Student: This site has a phenylalanine on a loop, an oily ring for a binder to enclose. The target is a winged helix-turn-helix domain-containing protein from Bacillota: MEGKEVNLTVTEYKLLEILAKNKGKVITKDRLLDKVWDSNGNFVDENTLSVNIRRLRKKIEKDSKKPEYIITVFGIGYTFGE

The starting binder is an antibody Fv: VH: QVQLQESGPGLVKPSETLSLTCTVSGGSILSKNYDWGWIRQPPGKGLEWIGSIFHDGSTYYNPSLKSRVTISVDTSKNQFSLKMNSMTAADTAVYYCARGDYIYDESGLWVSPNLFVYWGQGTLVTVSS VL: QSALTQPPSVSGAPGQRVAISCTGSSANIGLRNNVHWYQQLPRTAPKLLIYGNSNRPSGVPDRFSGSQSGTSASLVITGLQPEDEADYFCQSLRIREQSVVFGTGTKVTVL

Predicted structure:
């Protein structure tokens, strides 16, 4: 992680934390939605997740189109690399 | 119990487009816990994954084939399909459709897709003039 | 593209033990990537034999076992039977490339 003066939203931080805490595992989209948003009774969909993943990648990846940290795993979820 | 059946032409002319359909029975193609794949096998050779489509509509393809392959679903017919452009003799193969299952660990956090548990019987596609 | 490497063939007499290797790299076999094995009898579709490195689906005899170590996996058949004569393929994922890879295949011959 480039990791010093990156301004993450609360949502982006929770996403990064959950993925980094579970390095080496693939976290499903449903699980990410449940852990990041649904704890407050808010209903969000997979589009909201993908938008926040894109924003997070733009902030922490050297090239957001070739991510090294936030890795997509097919259509099921995400994993944390490196 | 889930069954898959390939259908389509057995003969395709060089440079033309192959269209195959896989009809799924005994389960819904809309289920969140599965992916749907196409795999081929040239006569006497090994298995080659062509691509898969997931519940969210996202598609993933073998990089060597990606430029000429499209996988799609027809939810009203409980089917998924393969189109492959610019066919050549090297594309002669048995084409299989398959359901990919997900494997979860005890925590439910570790998941791996593309475990091909159910396969169609296969259909031979010959590319010849 | 980067297939998993298997020996082209192995053979054994009935009752013997045979082993089939599946050699990959850190890109396709390791902590994030389980290896699956398929048996393909002549003129039939592949059938799942071993999943998640070492698990047997219901109906698969316990003489089939799988293991994974480092960037390699192994399928072992003990008590080899004539009906085990088939092609065997390993399979894993290249997660960063979002692609599925199969092994080159091994023909098992029962002498």
């Amino acid at each position: 992680m480039e990791g010093k003066e990156v301004n993450l939203t609360v949502t982006e931080y929770k996403l990064l934390e959950i993925l980094a805490k579970n390095k080496g595992k693939v976290i499903t989209k449903d699980r990410l939605l449940d852990k990041v948003w649904d704890s407050n009774g808010n209903f969000v969909d997979e589009n909201t997740l993908s938008v926040n993943i894109r924003r997070l990648r733009k902030k922490i990846e050297k090239d957001s189109k070739k991510p090294e940290y936030i890795i997509t795993v097919f259509g099921i979820g995400y994993t944390f690399g490196e | 119990q889930v069954q898959l059946q390939e259908s389509g032409p057995g003969l395709v002319k060089p440079s033309e487009t192959l269209s195959l359909t896989c009809t799924v029975s005994g389960g819904s193609i809309l289920s969140k816990n599965y992916d749907w794949g196409w795999i081929r096998q040239p006569p006497g050779k090994g298995l080659e994954w062509i691509g898969s489509i997931f519940h969210d509509g996202s598609t993933y393809y073998n990089p060597s084939l990606k430029s000429r392959v499209t996988i799609s679903v027809d939810t009203s017919k409980n089917q998924f399909s393969l189109k492959m452009n610019s066919m050549t003799a090297a594309d002669t193969a048995v084409y299989y459709c398959a359901r990919g299952d997900y494997i979860y660990d005890e925590s439910g956090l570790w998941v791996s897709p593309n475990l091909f548990v159910y396969w169609g019987q296969g259909t031979l596609v010959t590319v010849s003039s | 593209q980067s297939a998993l490497t298997q020996p082209p063939s192995v053979s054994g007499a009935p009752g013997q033990r045979v082993a089939i290797s599946c050699t990959g790299s850190s890109a396709n076999i390791g902590l994030r990537n389980n290896v699956h094995w398929y048996q393909q009898l002549p003129r039939t579709a592949p059938k799942l034999l071993i999943y998640g490195n070492s698990n047997r689906p219901s109906g698969v005899p316990d003489r089939f076992s799988g293991s994974q170590s480092g960037t390699s996996a192994s399928l072992v058949i003990t008590g080899l039977q004539p009906e085990d004569e088939a092609d065997y393929f390993c399979q894993s994922l290249r997660i960063r490339e979002q692609s599925v890879v199969f092994g080159t295949g091994t023909k098992v011959t029962v002498l």

Tutor: That ring is F74, flanked by heavy W49, F54 and Y60 and light L93. Numbering runs sequentially along each chain, and residues not labelled heavy or light are the target's. All structures and binding changes here are computed predictions, not observations.

Student: Does heavy S58G/Y102H/V111E reduce binding?

Tutor: No, predicted binding holds, and the start remains the running best. Heavy S58 grazed G75, while in CDR-H3, heavy Y102 lay against I76 and heavy V111 against V26, T28 and I76. Burying glutamate there might seem costly, but the mutant's pose is too uncertain to interpret.

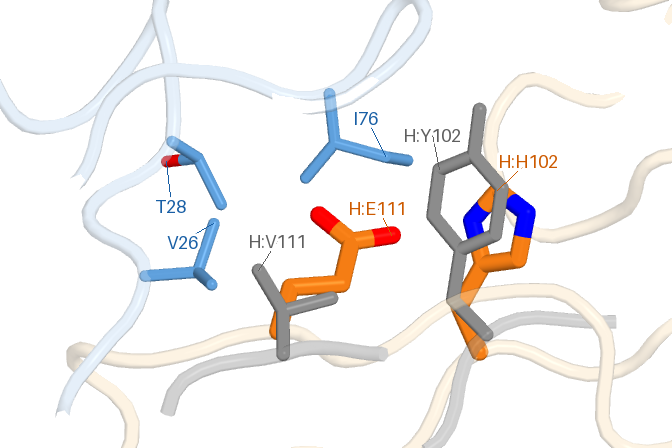
Heavy V111E and Y102H near V26, T28 and I76, with old side chains gray, new ones orange and target residues blue. Each close-up shows one of several predicted models, with close polar atoms joined by dashes; the discussion ignores those that don't recur across predictions.

Student: Which binds more strongly, heavy N33Y/Y104F or the running best?

Tutor: The mutant, by prediction, so it carries forward. Neither position had a steady contact. Now heavy Y33 in CDR-H1 hydrogen-bonds to D30, and heavy F104 rests on T28 and R31. The backbones of heavy G108 and V111 also bond to R31 and V26. These gains probably outweigh the contacts lost at F74 and T72.

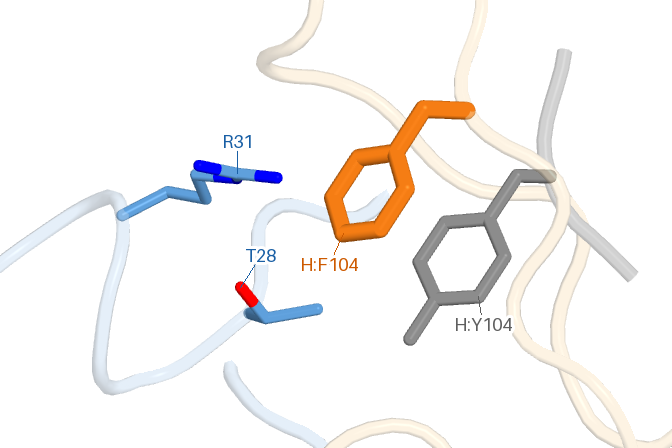
Heavy Y104F beside T28 and R31.

Student: Does heavy G108Y with light L93N lower affinity?

Tutor: Yes, predicted affinity falls. Heavy G108 bonded to R31 through its backbone, and light L93 touched F74. Tyrosine may crowd the loop, or polar asparagine may suit the ring poorly, but there is no reliable pose to check.

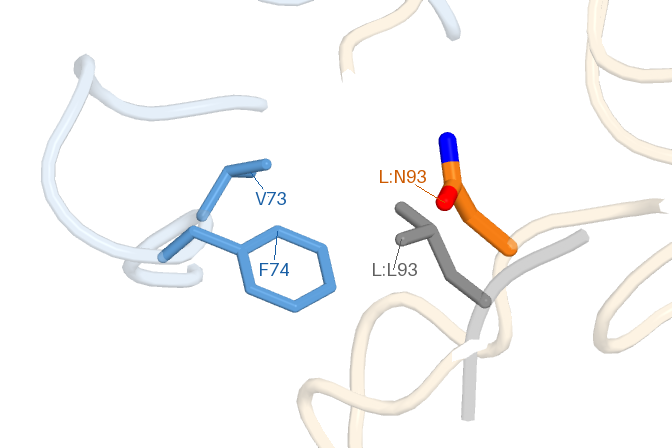
Light L93N near V73 and F74.

Student: How would you classify binding with light L93M/I95Y/V100I?

Tutor: Greatly increased in the prediction, making this the running best. In CDR-L3, light M93 now reaches V73 as well as F74, light Y95 keeps the contacts with I71 and V73, and light I100 still brushes F74. Larger side chains may cover this hydrophobic strand better, although heavy Y60 loses its bond to the F74 backbone.

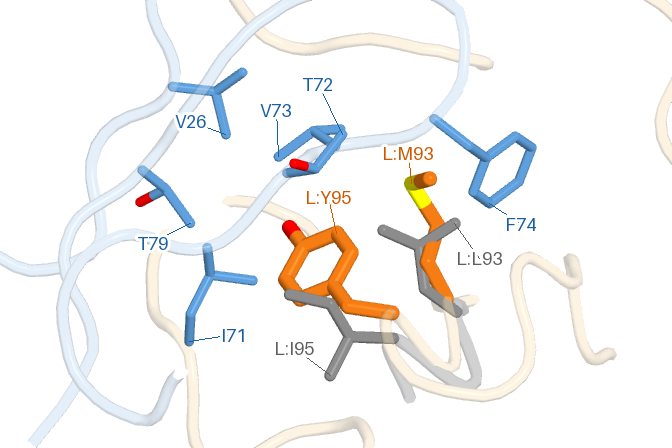
Light I95Y and L93M around I71, V73, F74 and T79.

Student: Does heavy Y102L with light M93E/R94D make the binder less effective?

Tutor: No, it is predicted to bind better, and we keep it. Heavy L102 retains I76 but gives up T28 and a bond to the G75 backbone. Light E93 leaves F74 and only skims V73, and light 94 has no steady contact either way. The contacts don't explain this gain.

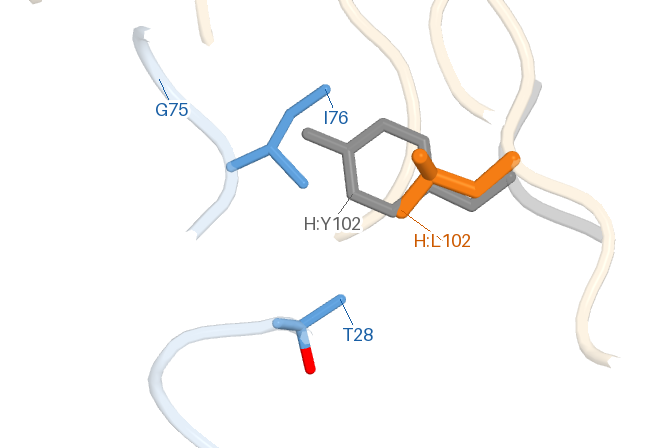
Heavy Y102L beside T28, G75 and I76.

Student: Does heavy N114S with light E93L/Y95L reduce binding?

Tutor: Yes, sharply, by prediction. Light L93 regains packing on V73 and F74, and hydrogen bonds to the target's backbone appear elsewhere. But light 95 loses V73, heavy P113 loses I76, and heavy 114 shifts from grazing I76 to grazing F74. The lost packing may matter more than the new bonds.

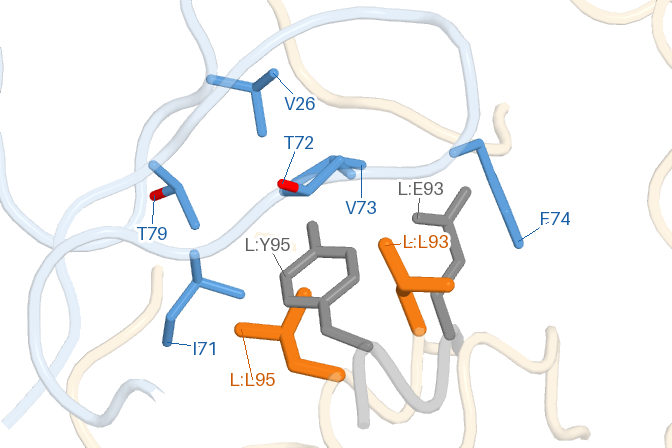
Light Y95L and E93L around I71, V73, F74 and T79.

Student: How does heavy F54N with light R32Q rank against the running best?

Tutor: The running best is predicted to bind far more strongly. Heavy F54 in CDR-H2 covered F74, G75 and I76, whereas asparagine hardly reaches G75. Light 32 stays marginal, and heavy W110 loses I18, N22 and V26. Taking the ring off a hydrophobic patch is a plausible cause.

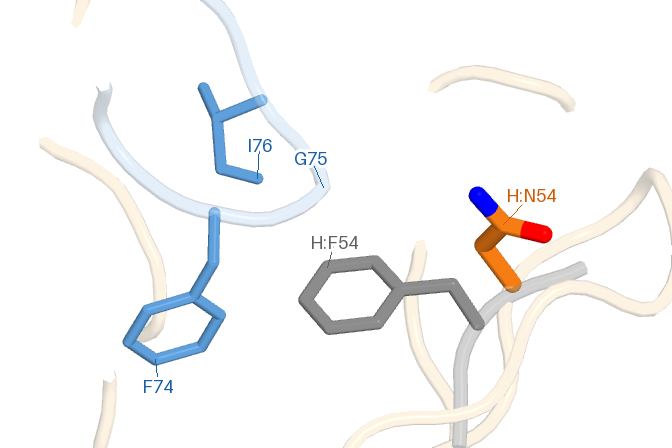
Heavy F54N beside F74, G75 and I76.

Student: Does heavy F54T/L102F reduce affinity?

Tutor: Yes, computed affinity drops steeply. Both original residues touched I76, and the mutant has no dependable pose. Threonine is probably too small to replace the ring, though extra bulk at heavy 102 could also contribute.

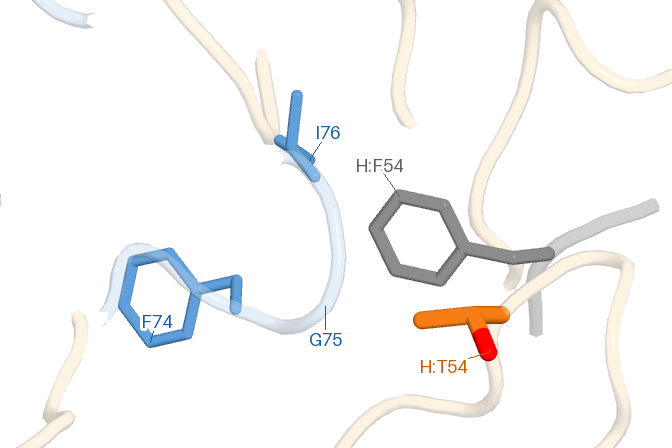
Heavy F54T near F74, G75 and I76.

Student: Is binding increased, decreased or unchanged with heavy W110Y and light Q98M?

Tutor: Greatly decreased, in the model. Heavy W110 spanned I18, N22, K25, V26 and I27, and light Q98 touched F74. Tyrosine may not match tryptophan's breadth, but the new contacts are uncertain.

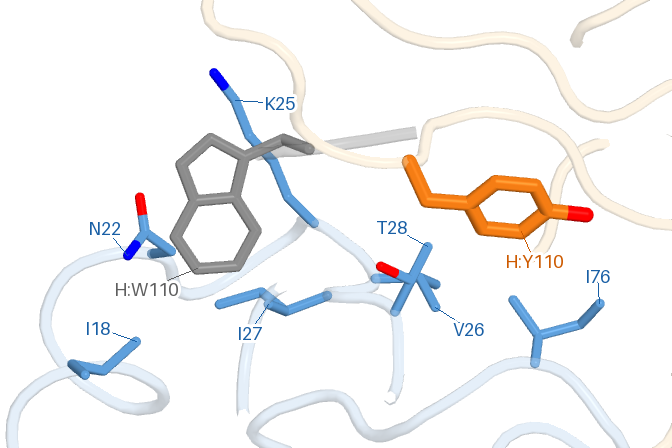
Heavy W110Y near I18, N22, K25, V26 and I27.

Student: Is the binder less effective with heavy F54L/L109V and light Y95F?

Tutor: Yes, predicted binding is much weaker. The swaps remove the ring over F74, shorten the side chain lying on I27, R31 and K35, and strip the hydroxyl from the tyrosine on I71, V73 and T79. With no trustworthy pose, blame stays open, but staying hydrophobic apparently isn't enough.

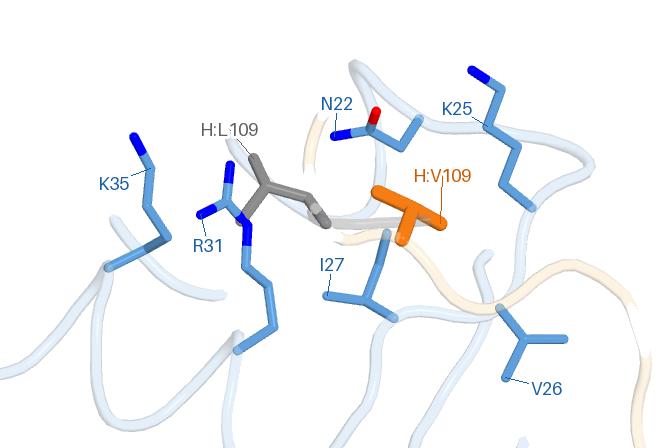
Heavy L109V near I27, R31 and K35.

Student: Does heavy G108Q/W110T with light I100L reduce binding?

Tutor: Yes, the model has it weaker. Heavy Q108 keeps the backbone bond to R31, and light L100 keeps F74. Heavy T110, however, holds only N22 and K25. Losing the hydrophobic I18, V26 and I27 is the likeliest cost, even though heavy L109 picks up I18.

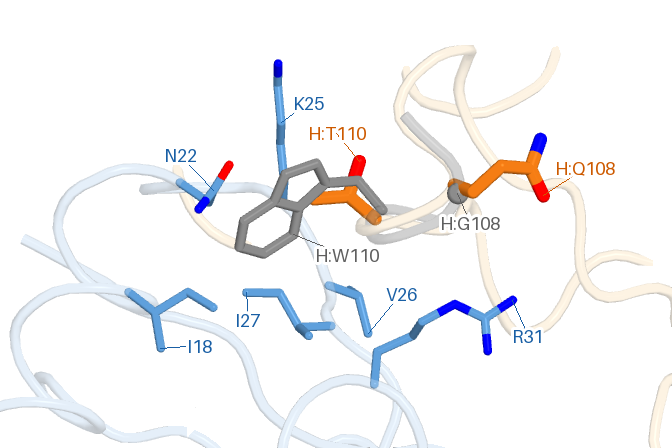
Heavy W110T and G108Q around I18, N22, K25, V26, I27 and R31.

Student: Which is stronger, heavy L109F with light R32P/N34F, or the running best?

Tutor: The running best, as modelled. Heavy F109 keeps leucine's partners. In CDR-L1, light P32 trades a faint touch on K23 and G24 for I71, T79 and G81, and light F34 settles onto V26. Heavy P113 moves from I76 to V73, but the contacts offer no clear explanation.

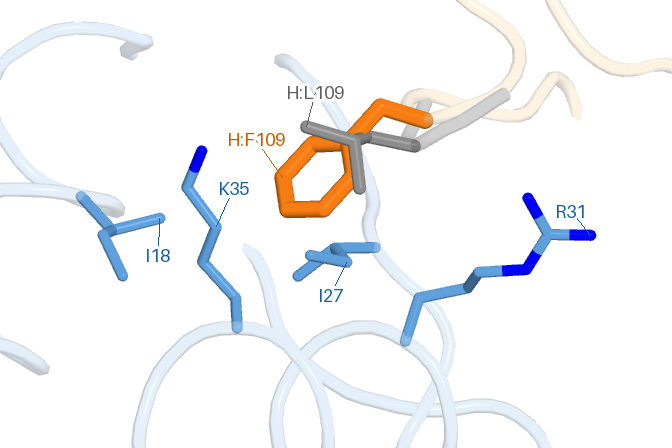
Heavy L109F beside I18, I27, R31 and K35.

Student: Does heavy Y60S/L109I with light R32W lower affinity?

Tutor: Yes, predicted affinity declines. Light W32 spreads over G24, V26, I71, V73 and T79. Yet heavy 60 loses G75, heavy 109 loses R31, light Y95 loses V73 and light I100 loses F74. The new packing seemingly fails to repay those losses.

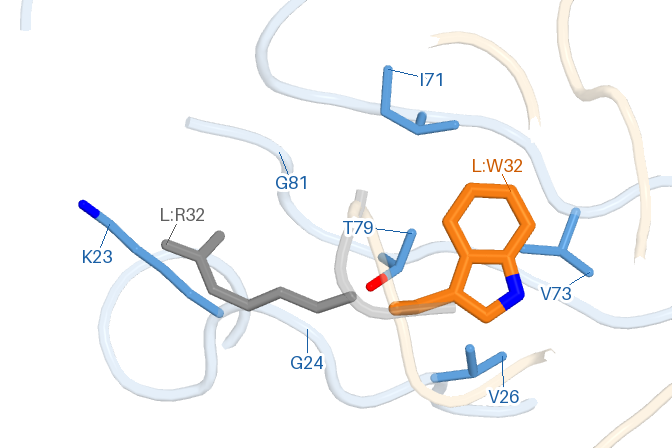
Light R32W among G24, V26, I71, V73 and T79.

Student: How would you classify heavy Y33N/Y60N/F104Q?

Tutor: Predicted binding is greatly decreased. Heavy Y33 bonded to D30 and R31, heavy Y60 covered F74 and G75, and heavy F104 lay on T28 and R31. The pose is unresolved, but smaller amides probably cannot replace those rings.

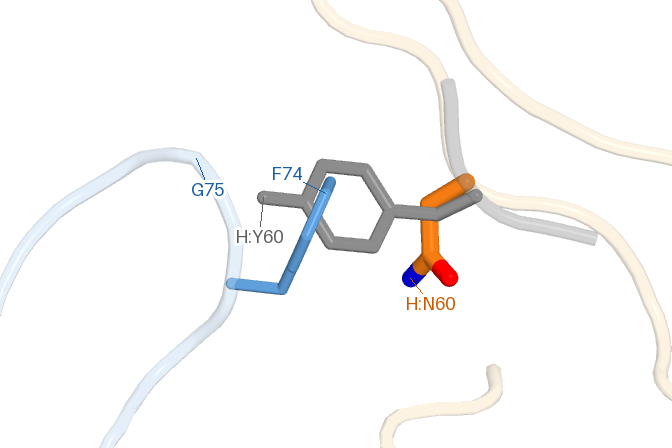
Heavy Y60N near F74 and G75.

Student: Does heavy Y33Q/Y60F/G108R leave the binder less effective?

Tutor: Yes, far less, by prediction. Heavy F60 preserves the packing, but heavy Q33 loses the bonds to D30 and R31. Heavy R108 keeps its backbone bond while placing a positive charge beside R31. Both lost bonds and repulsion could contribute.

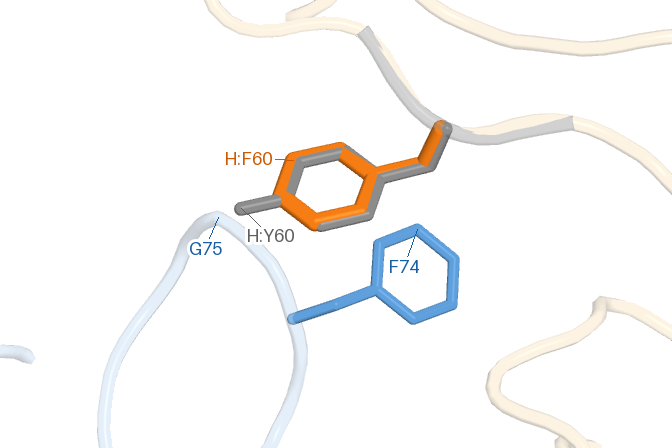
Heavy Y60F beside F74 and G75.

Student: Does light G30Y/S99Q reduce binding?

Tutor: No, computed binding holds, so the running best stays. Light Y30 reaches G81 where glycine had no steady contact, and light 99 still only brushes F74. These look like peripheral contacts.

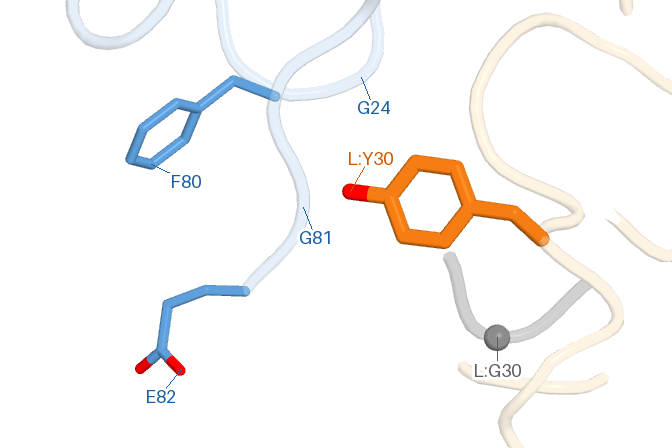
Light G30Y near G24, F80, G81 and E82, with the old binder laid onto the new pose.

Student: Which design is best overall?

Tutor: The one carrying heavy N33Y/Y102L/Y104F and light L93E/R94D/I95Y/V100I. It is predicted to bind far better than the start, with moderate confidence in its interface: VH: QVQLQESGPGLVKPSETLSLTCTVSGGSILSKYYDWGWIRQPPGKGLEWIGSIFHDGSTYYNPSLKSRVTISVDTSKNQFSLKMNSMTAADTAVYYCARGDLIFDESGLWVSPNLFVYWGQGTLVTVSS VL: QSALTQPPSVSGAPGQRVAISCTGSSANIGLRNNVHWYQQLPRTAPKLLIYGNSNRPSGVPDRFSGSQSGTSASLVITGLQPEDEADYFCQSEDYREQSIVFGTGTKVTVL

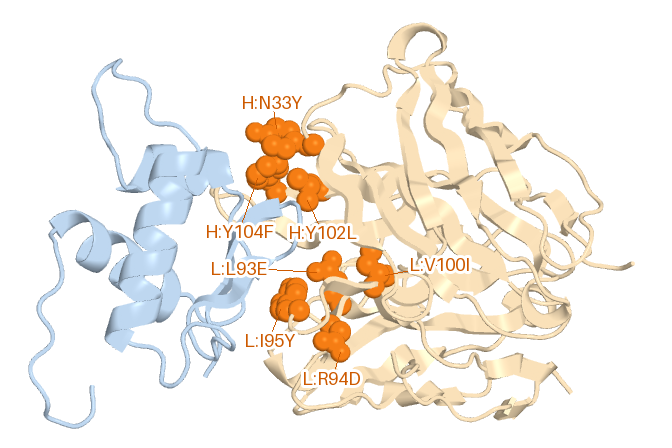
The final complex, with the target pale blue, the binder pale orange and changed side chains as orange spheres.

Student: So what does this target want?

Tutor: The predictions favor aromatic cover on F74 and G75 from heavy F54 and Y60, leucine at heavy 102 against I76, and light Y95 across I71, V73 and T79. They favor broad heavy W110 between I18 and I27, with heavy L109 alongside. Near D30 and R31, they favor a hydrogen-bonding tyrosine at heavy 33, phenylalanine at heavy 104 and glycine at heavy 108.

They argue against shrinking those rings, putting positive charge beside R31, or adding bulk at light 32 at the expense of existing packing. Since every swap came with others, each single-position preference remains an inference.